Target, the Pca operon regulatory protein from Burkholderiales: MHEGVRAPLYASSSGKLVLAFLDAKELEEYLARVELRPIARRSVRSVGELHRQVLSVRAEGVAYSQDEFTNGVVGFSAPVFNVHLKMIACLGLAVPTSIFEPKKLALTKLLKATAQAVTGRISSSTRVP

Starting antibody Fv: VH: QVQLVQSGAEVKKPGSSVKVSCKASGYTSRRDVISWVRQAPGQGLEYLGYIFPHFDIINYNEKFKGRVTITADKSTSTAYMELSSLRSEDTAVYYCARHDVLQYESDGFDVWGQGTMVTVSS VL: DVVMTQSPLSLPVTLGQPASISCRSSQSLVDSDGDTYLNWFQQRPGQSPRRLIYKASNRSSGVPDRFSGSGSGTDFTLKISRVEAEDVGVYYCMQNYSTTWTFGQGTKLEIK

Folding the sequences together gives this model.
Amino acid sequence: MHEGVRAPLYASSSGKLVLAFLDAKELEEYLARVELRPIARRSVRSVGELHRQVLSVRAEGVAYSQDEFTNGVVGFSAPVFNVHLKMIACLGLAVPTSIFEPKKLALTKLLKATAQAVTGRISSSTRVP
Amino acid sequence: QVQLVQSGAEVKKPGSSVKVSCKASGYTSRRDVISWVRQAPGQGLEYLGYIFPHFDIINYNEKFKGRVTITADKSTSTAYMELSSLRSEDTAVYYCARHDVLQYESDGFDVWGQGTMVTVSS
Amino acid sequence: DVVMTQSPLSLPVTLGQPASISCRSSQSLVDSDGDTYLNWFQQRPGQSPRRLIYKASNRSSGVPDRFSGSGSGTDFTLKISRVEAEDVGVYYCMQNYSTTWTFGQGTKLEIK
């Protein structure tokens, strides 16, 4: 895969958010047919592990891709909702793994707070950019 | 299999507060929007607000202008609605309900609690 | 706030006959994806409300197929093809398009 090509849903933080918001039937269908190809050092290797990661995304409100698509890179994403409670975007960052590890809590907290603020602006704004 | 069980009936004096609980059982915790609706005797349904606790989204009906506080305790799967500065017109049955507002849920579950009668009298 | 107006408010029906309930919203309930945020609820005497229809026309699980919803934009209809004794109760439309959800006034269905 080239760096400019979108990652498989199982390997990117935004892809795991998409999986987390599929209904039960859609997620089951995806898990039944997905072929997990090792892309990077920590790429998920089993459907059971992927399923657990997807469930934890819902519980935590954030998804990570830690050396799973690109070695040495951590992606992390949080959902943005419209007024109808549809997820319409992922707000994400990618940083070197070495930067992320000592700052994980602070960076995750900032990302989640920013995503919640964007959701709030969408709900209250009548101006379109 | 999903059930919402609410706290028991309460009799309150004007000016006081009431806090109604709504405990979920079954498989509701990951995708629940918990809403609160009331029904005065012989009247229709009136929305109070909702909480989507996993993403810290809370919404209130502005009619209640800061008198309503909706919270949730994810560890106990319990939502709460507190109504302050009670008036006699707040006498109603208060319902909690789980709503599948995420359109990805194809089973269409609609689960309501049994209701909590709150009577405000002097 | 989006105002939801139901008619009729009282609906006596003979067993086995059809029934129709109208609901009108003060603004369109359709989003840019074409989804319509209109719901129908039934409240039987002494019971909590129960959702019958979501997104204007989709029956909730366990709802008999004699119930159907239709309409778009601002004008919506709930139909019962053959009224049964268990259908007695009050029917509400509700919009969840805006951030403040609102209900219609209710339609009381009775067997005459």

The site combined helical residues (Phe21, Arg58 to Glu60, Gln116 and Thr119), a strand bearing Pro79 and Phe81, and loops contributing Asp23, Gly61 and Val83 to Lys86. The heavy chain covered most of it, while the light chain faced the last of these loops.

Antibody residues carry H: or L: and are numbered sequentially along each chain; target residues have no prefix. All structures and outcomes came from computation, not experiment.

## Step 1: L:D31L

L:Asp31, in CDR-L1, formed a salt bridge with Lys86. With leucine there, predicted binding deteriorated sharply relative to the starting design. The variant could not be placed reliably, but losing a charge partner for the lysine was the likely cost.

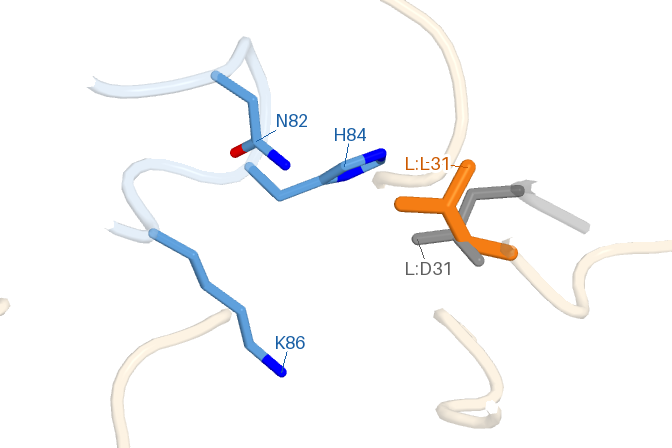
L:D31L near Asn82, His84 and Lys86, with the old side chain gray, the new one orange and target residues blue. These views use one predicted model apiece and draw its polar contacts as dashes; the discussion ignores those that don't recur across predictions.

## Step 2: H:Y104F

This change removed the hydroxyl from H:Tyr104, a CDR-H3 residue resting against Asp23. Computed affinity roughly matched that of the start, which remained the current lead. The phenylalanine made no lasting contact, suggesting that the Asp23 interaction contributed little.

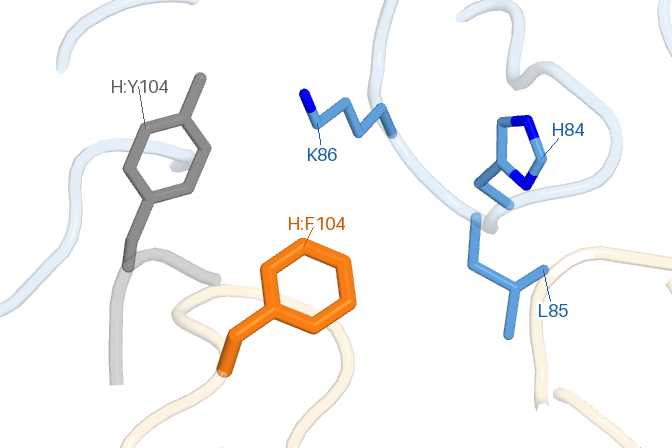
H:Y104F with His84, Leu85 and Lys86, the old binder overlaid on the new pose.

## Step 3: H:F55R/S106H

H:Phe55, in CDR-H2, lay against Phe21, Gly61, Pro79 and Phe81, while H:Ser106 grazed Asp23. The double variant was predicted to bind worse than the current lead. No trustworthy pose emerged. Arginine probably suited that nonpolar patch poorly, though the two changes were not separated.

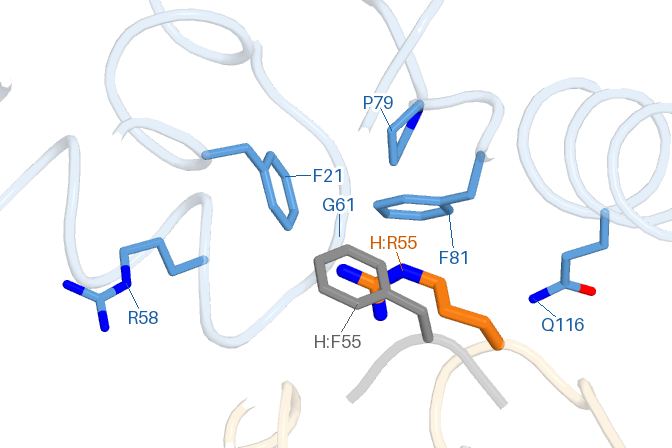
H:F55R among Phe21, Gly61, Pro79 and Phe81.

## Step 4: H:R31F/D56L

H:Arg31, in CDR-H1, sat near the like-charged Arg58, and H:Asp56 hydrogen-bonded to Gln116. The pair was computed to be strongly stabilizing for binding and gave the new lead. H:Phe31 nestled against Phe21 and Arg58, and H:Leu56 against Gln116. Relief of repulsion and added packing could both have helped, but neither change was tested alone.

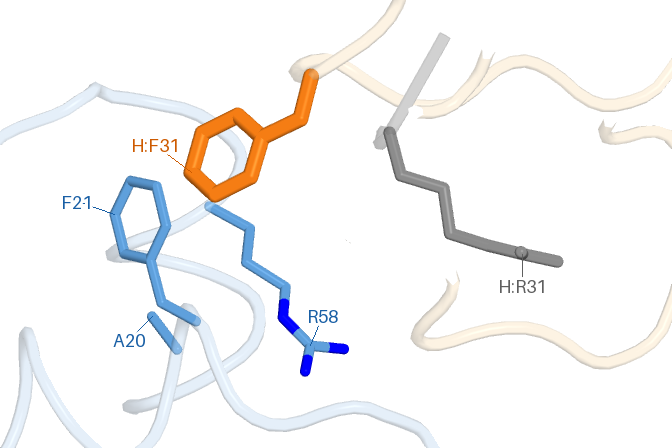
H:R31F beside Ala20, Phe21 and Arg58.

## Step 5: H:H54F

H:His54, in CDR-H2, hydrogen-bonded to the Ala59 backbone. With phenylalanine, modelled binding deteriorated. The ring settled against Glu60 and Gly61, and H:Tyr104 lost the contact it had made with Arg58 in the current lead. The larger ring may have fitted this helix end awkwardly.

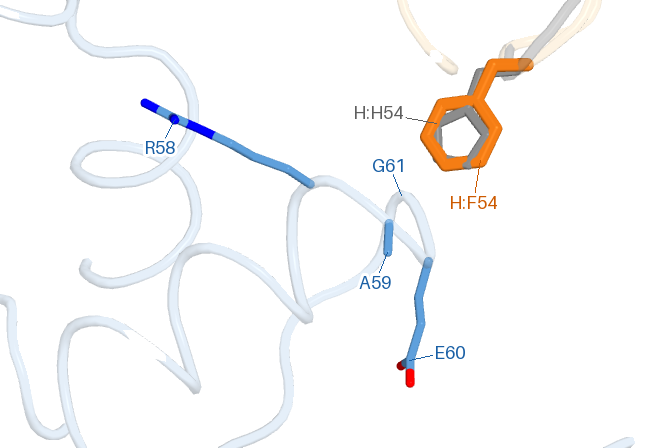
H:H54F alongside Ala59, Glu60 and Gly61.

## Step 6: H:F31L/F55L

Leucines replaced H:Phe31, which touched Phe21 and Arg58, and H:Phe55, which covered the patch from Phe21 to Phe81. Predicted affinity decreased relative to the current lead. H:Leu31 found no stable partner, and H:Leu55 kept Gly61, Pro79 and Phe81 but lost Phe21. Shorter reach at either position could explain the result.

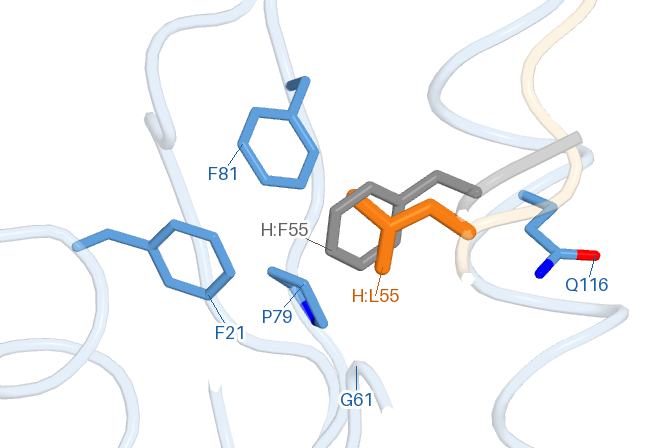
H:F55L with Phe21, Gly61, Pro79 and Phe81.

## Step 7: H:F55S

Here H:Phe55 was changed alone, removing its ring from Phe21, Gly61, Pro79 and Phe81. The variant was expected to bind far worse than the current lead. The antibody shifted, serine met Gln116, and H:His54, H:Leu56 and H:Ile57 all lost contacts. H:Phe31 moved onto Gly61 and Pro79, apparently without making up for the missing anchor.

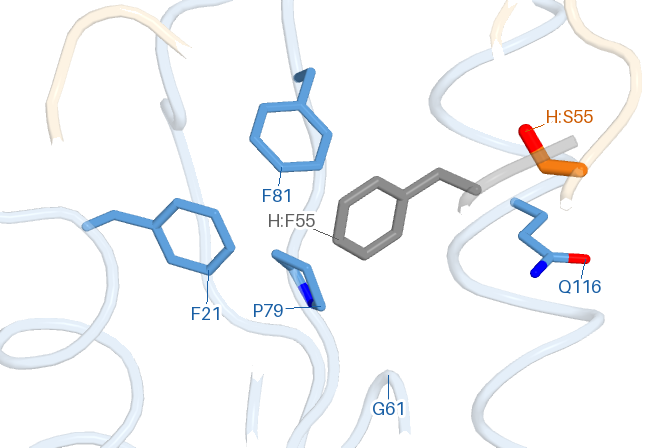
H:F55S with Phe21, Pro79, Phe81 and Gln116.

## Step 8: H:F55N

Asparagine, polar but larger than serine, next replaced H:Phe55 on the same nonpolar patch. It was computed to be destabilizing for binding. Again the pose moved and the new side chain lay against Gln116, while H:Ile57 left Phe81. An amide seemed unable to reproduce the ring's hydrophobic packing.

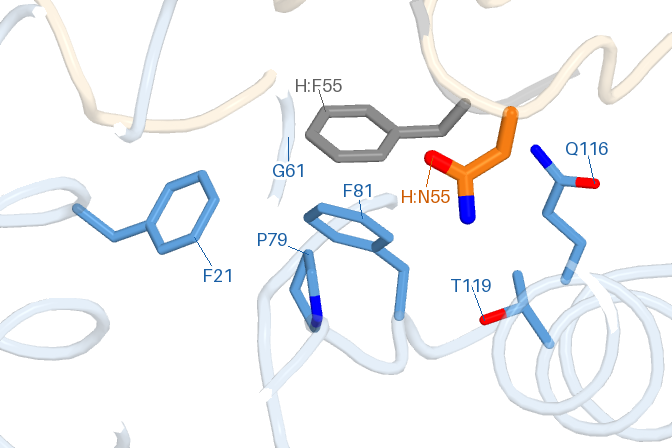
H:F55N with Phe21, Phe81, Gln116 and Thr119.

## Step 9: H:L102D/Y104F

In the current lead's CDR-H3, H:Leu102 touched Phe21 and H:Tyr104 touched Arg58. Predicted binding deteriorated when both changed. H:Asp102 only brushed Arg58, H:Phe104 met Asp23, and L:Tyr37 gained a hydrogen bond to Lys86. Losing leucine's packing was the likelier cause, since H:Y104F alone had been neutral, albeit in the starting design.

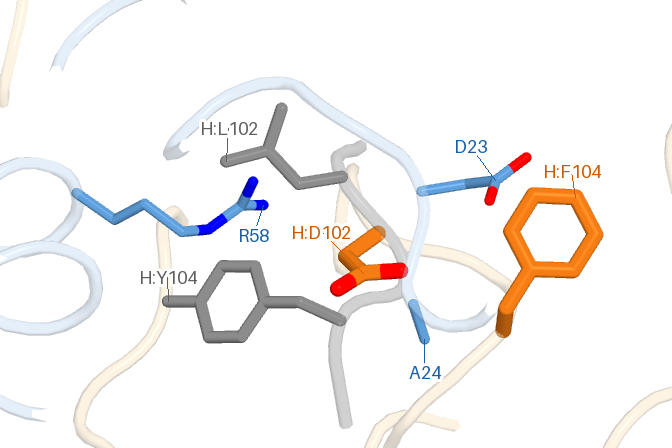
H:L102D/Y104F near Asp23, Ala24 and Arg58, the old binder overlaid on the new pose.

## Step 10: H:Y50E

Glutamate replaced H:Tyr50, which leaned on Leu85 from CDR-H2. Computed affinity fell steeply relative to the current lead. The pose was too uncertain to read, but a carboxylate would presumably be a poor substitute for a ring beside leucine.

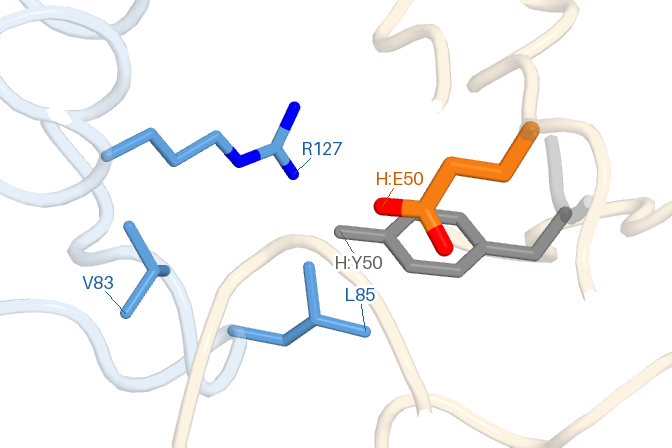
H:Y50E near Val83, Leu85 and Arg127.

## Step 11: H:I57E

H:Ile57, also in CDR-H2, contacted Phe81, Leu85 and Thr119. Its glutamate variant was predicted to bind far worse. H:Glu57 hydrogen-bonded to Ser123 instead, and H:Phe55 lost Phe21 and Gly61. New hydrogen bonds from CDR-H1 to the Arg58 and Ala59 backbone apparently could not repay the lost packing.

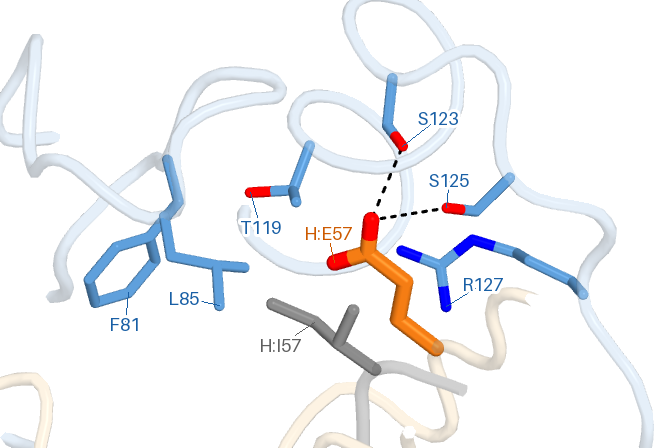
H:I57E with Phe81, Leu85, Thr119 and Ser123.

## Step 12: H:Y50F

This time H:Tyr50, against Leu85, lost only its hydroxyl. The change was computed to be about neutral for binding and was not kept. Phenylalanine preserved the contact, implying that the ring did the work.

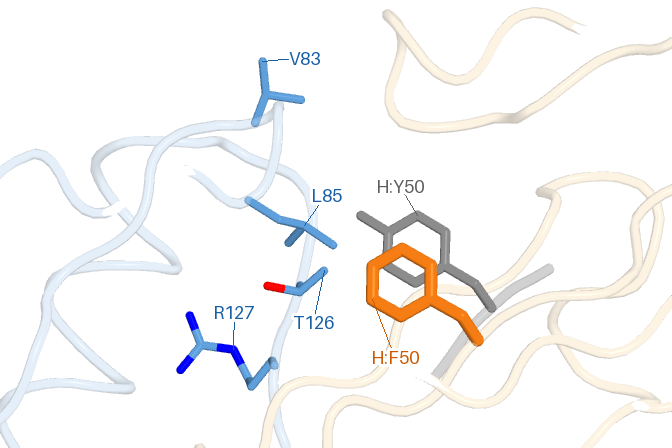
H:Y50F near Val83, Leu85 and Arg127.

## Step 13: H:I57F

An aromatic ring replaced H:Ile57 among Phe81, Leu85 and Thr119. Modelled binding deteriorated relative to the current lead. In a shifted pose, H:Phe57 kept only Thr119, and H:Phe55 lost Phe21. Shape therefore seemed to matter here as well as hydrophobicity.

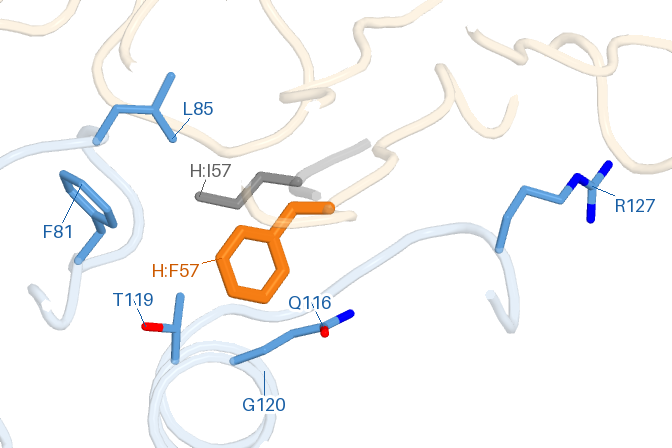
H:I57F with Phe81, Leu85 and Thr119.

## Step 14: H:H54V

Valine replaced H:His54, the hydrogen-bond partner of the Ala59 backbone. Predicted affinity increased, and this variant became the current lead. The pose shifted, giving H:Val54 a backbone hydrogen bond with Lys112. H:Leu102 reached Arg58 and L:Tyr37 bonded to Lys86, while H:Leu56, H:Val101 and H:Tyr104 lost packing contacts. A compact residue may have let the antibody seat better, though this mixed exchange offered no clear explanation.

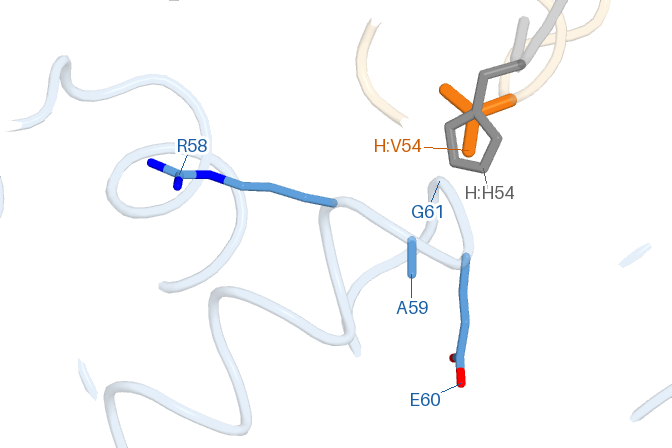
H:H54V alongside Arg58, Ala59, Glu60 and Gly61.

## Step 15: L:Y37Q

L:Tyr37, in CDR-L1, now both rested on His84 and hydrogen-bonded to Lys86. The glutamine variant was expected to bind worse than the current lead. It only skimmed those residues, and H:Leu102 lost Arg58. The rigid ring probably supplied a packing surface while positioning its hydroxyl.

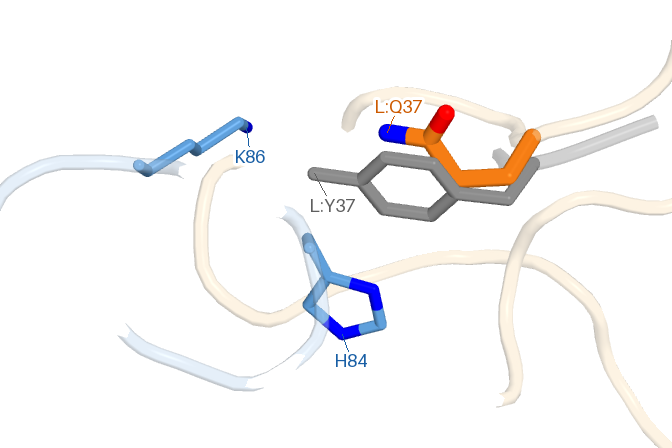
L:Y37Q beside His84 and Lys86.

## Step 16: L:D33S

L:Asp33 formed another CDR-L1 salt bridge to Lys86. Serine was computed to be roughly neutral for binding and was not carried forward. It hydrogen-bonded to the lysine, which may have sufficed with L:Asp31 and L:Asp35 still present.

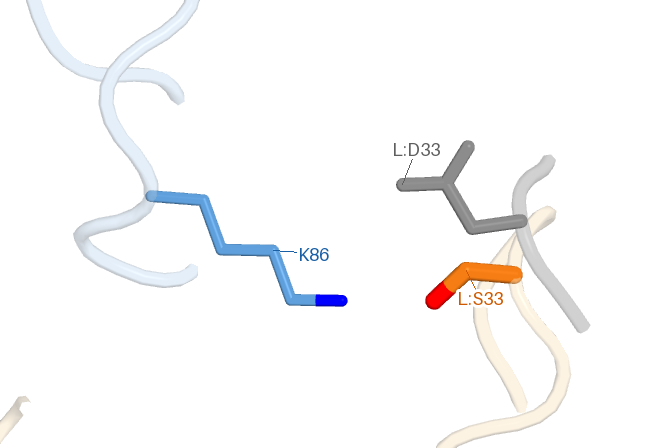
L:D33S beside Lys86.

## Step 17: L:W101R

L:Trp101, in CDR-L3, had no consistent contact with the target. With arginine, predicted binding improved, and the change was kept. L:Arg101 only grazed Val83, while H:Arg30 gained packing against Arg58 and H:Val33 against Leu85. The arginine's own contact did not explain the gain, so the effect may have been indirect.

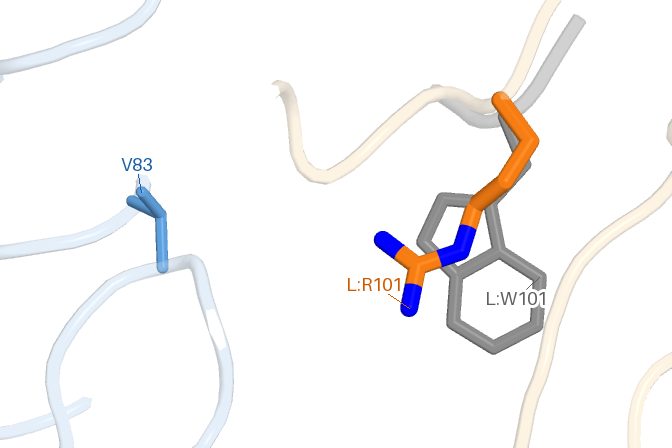
L:W101R near Val83.

## The final design

The best design carried H:R31F/H54V/D56L and L:W101R. It was predicted to bind far better than the start, with a confidently modelled interface.

Final sequence: VH: QVQLVQSGAEVKKPGSSVKVSCKASGYTSRFDVISWVRQAPGQGLEYLGYIFPVFLIINYNEKFKGRVTITADKSTSTAYMELSSLRSEDTAVYYCARHDVLQYESDGFDVWGQGTMVTVSS VL: DVVMTQSPLSLPVTLGQPASISCRSSQSLVDSDGDTYLNWFQQRPGQSPRRLIYKASNRSSGVPDRFSGSGSGTDFTLKISRVEAEDVGVYYCMQNYSTTRTFGQGTKLEIK

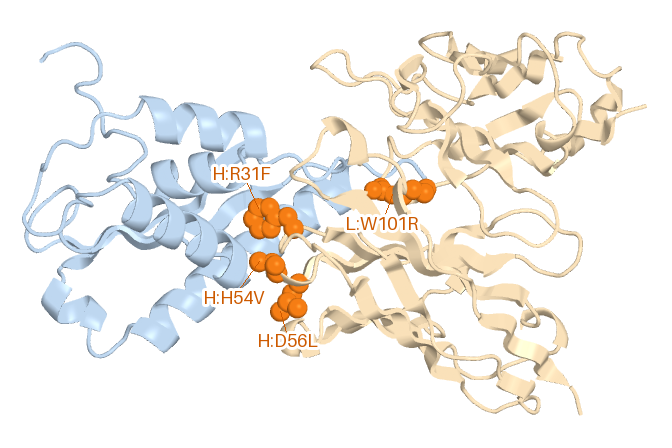
The final complex, with the target pale blue, the antibody pale orange and side chains that differ from the start as orange spheres.

The predictions favored a hydrophobic heavy-chain surface over Phe21, Pro79, Phe81 and Leu85. That meant phenylalanine at H:55, isoleucine at H:57, tyrosine or phenylalanine at H:50, and probably leucine at H:102. Around this core they preferred a compact valine at H:54, and H:Phe31 with H:Leu56 over the original charged pair.

In the light chain, they favored L:Asp31 and L:Tyr37 against the loop bearing His84 and Lys86, tolerated serine at L:33, and preferred arginine to tryptophan at L:101. They argued against charged or small polar residues in the hydrophobic core, phenylalanine at H:54 or H:57, and leucine in place of the acid at L:31.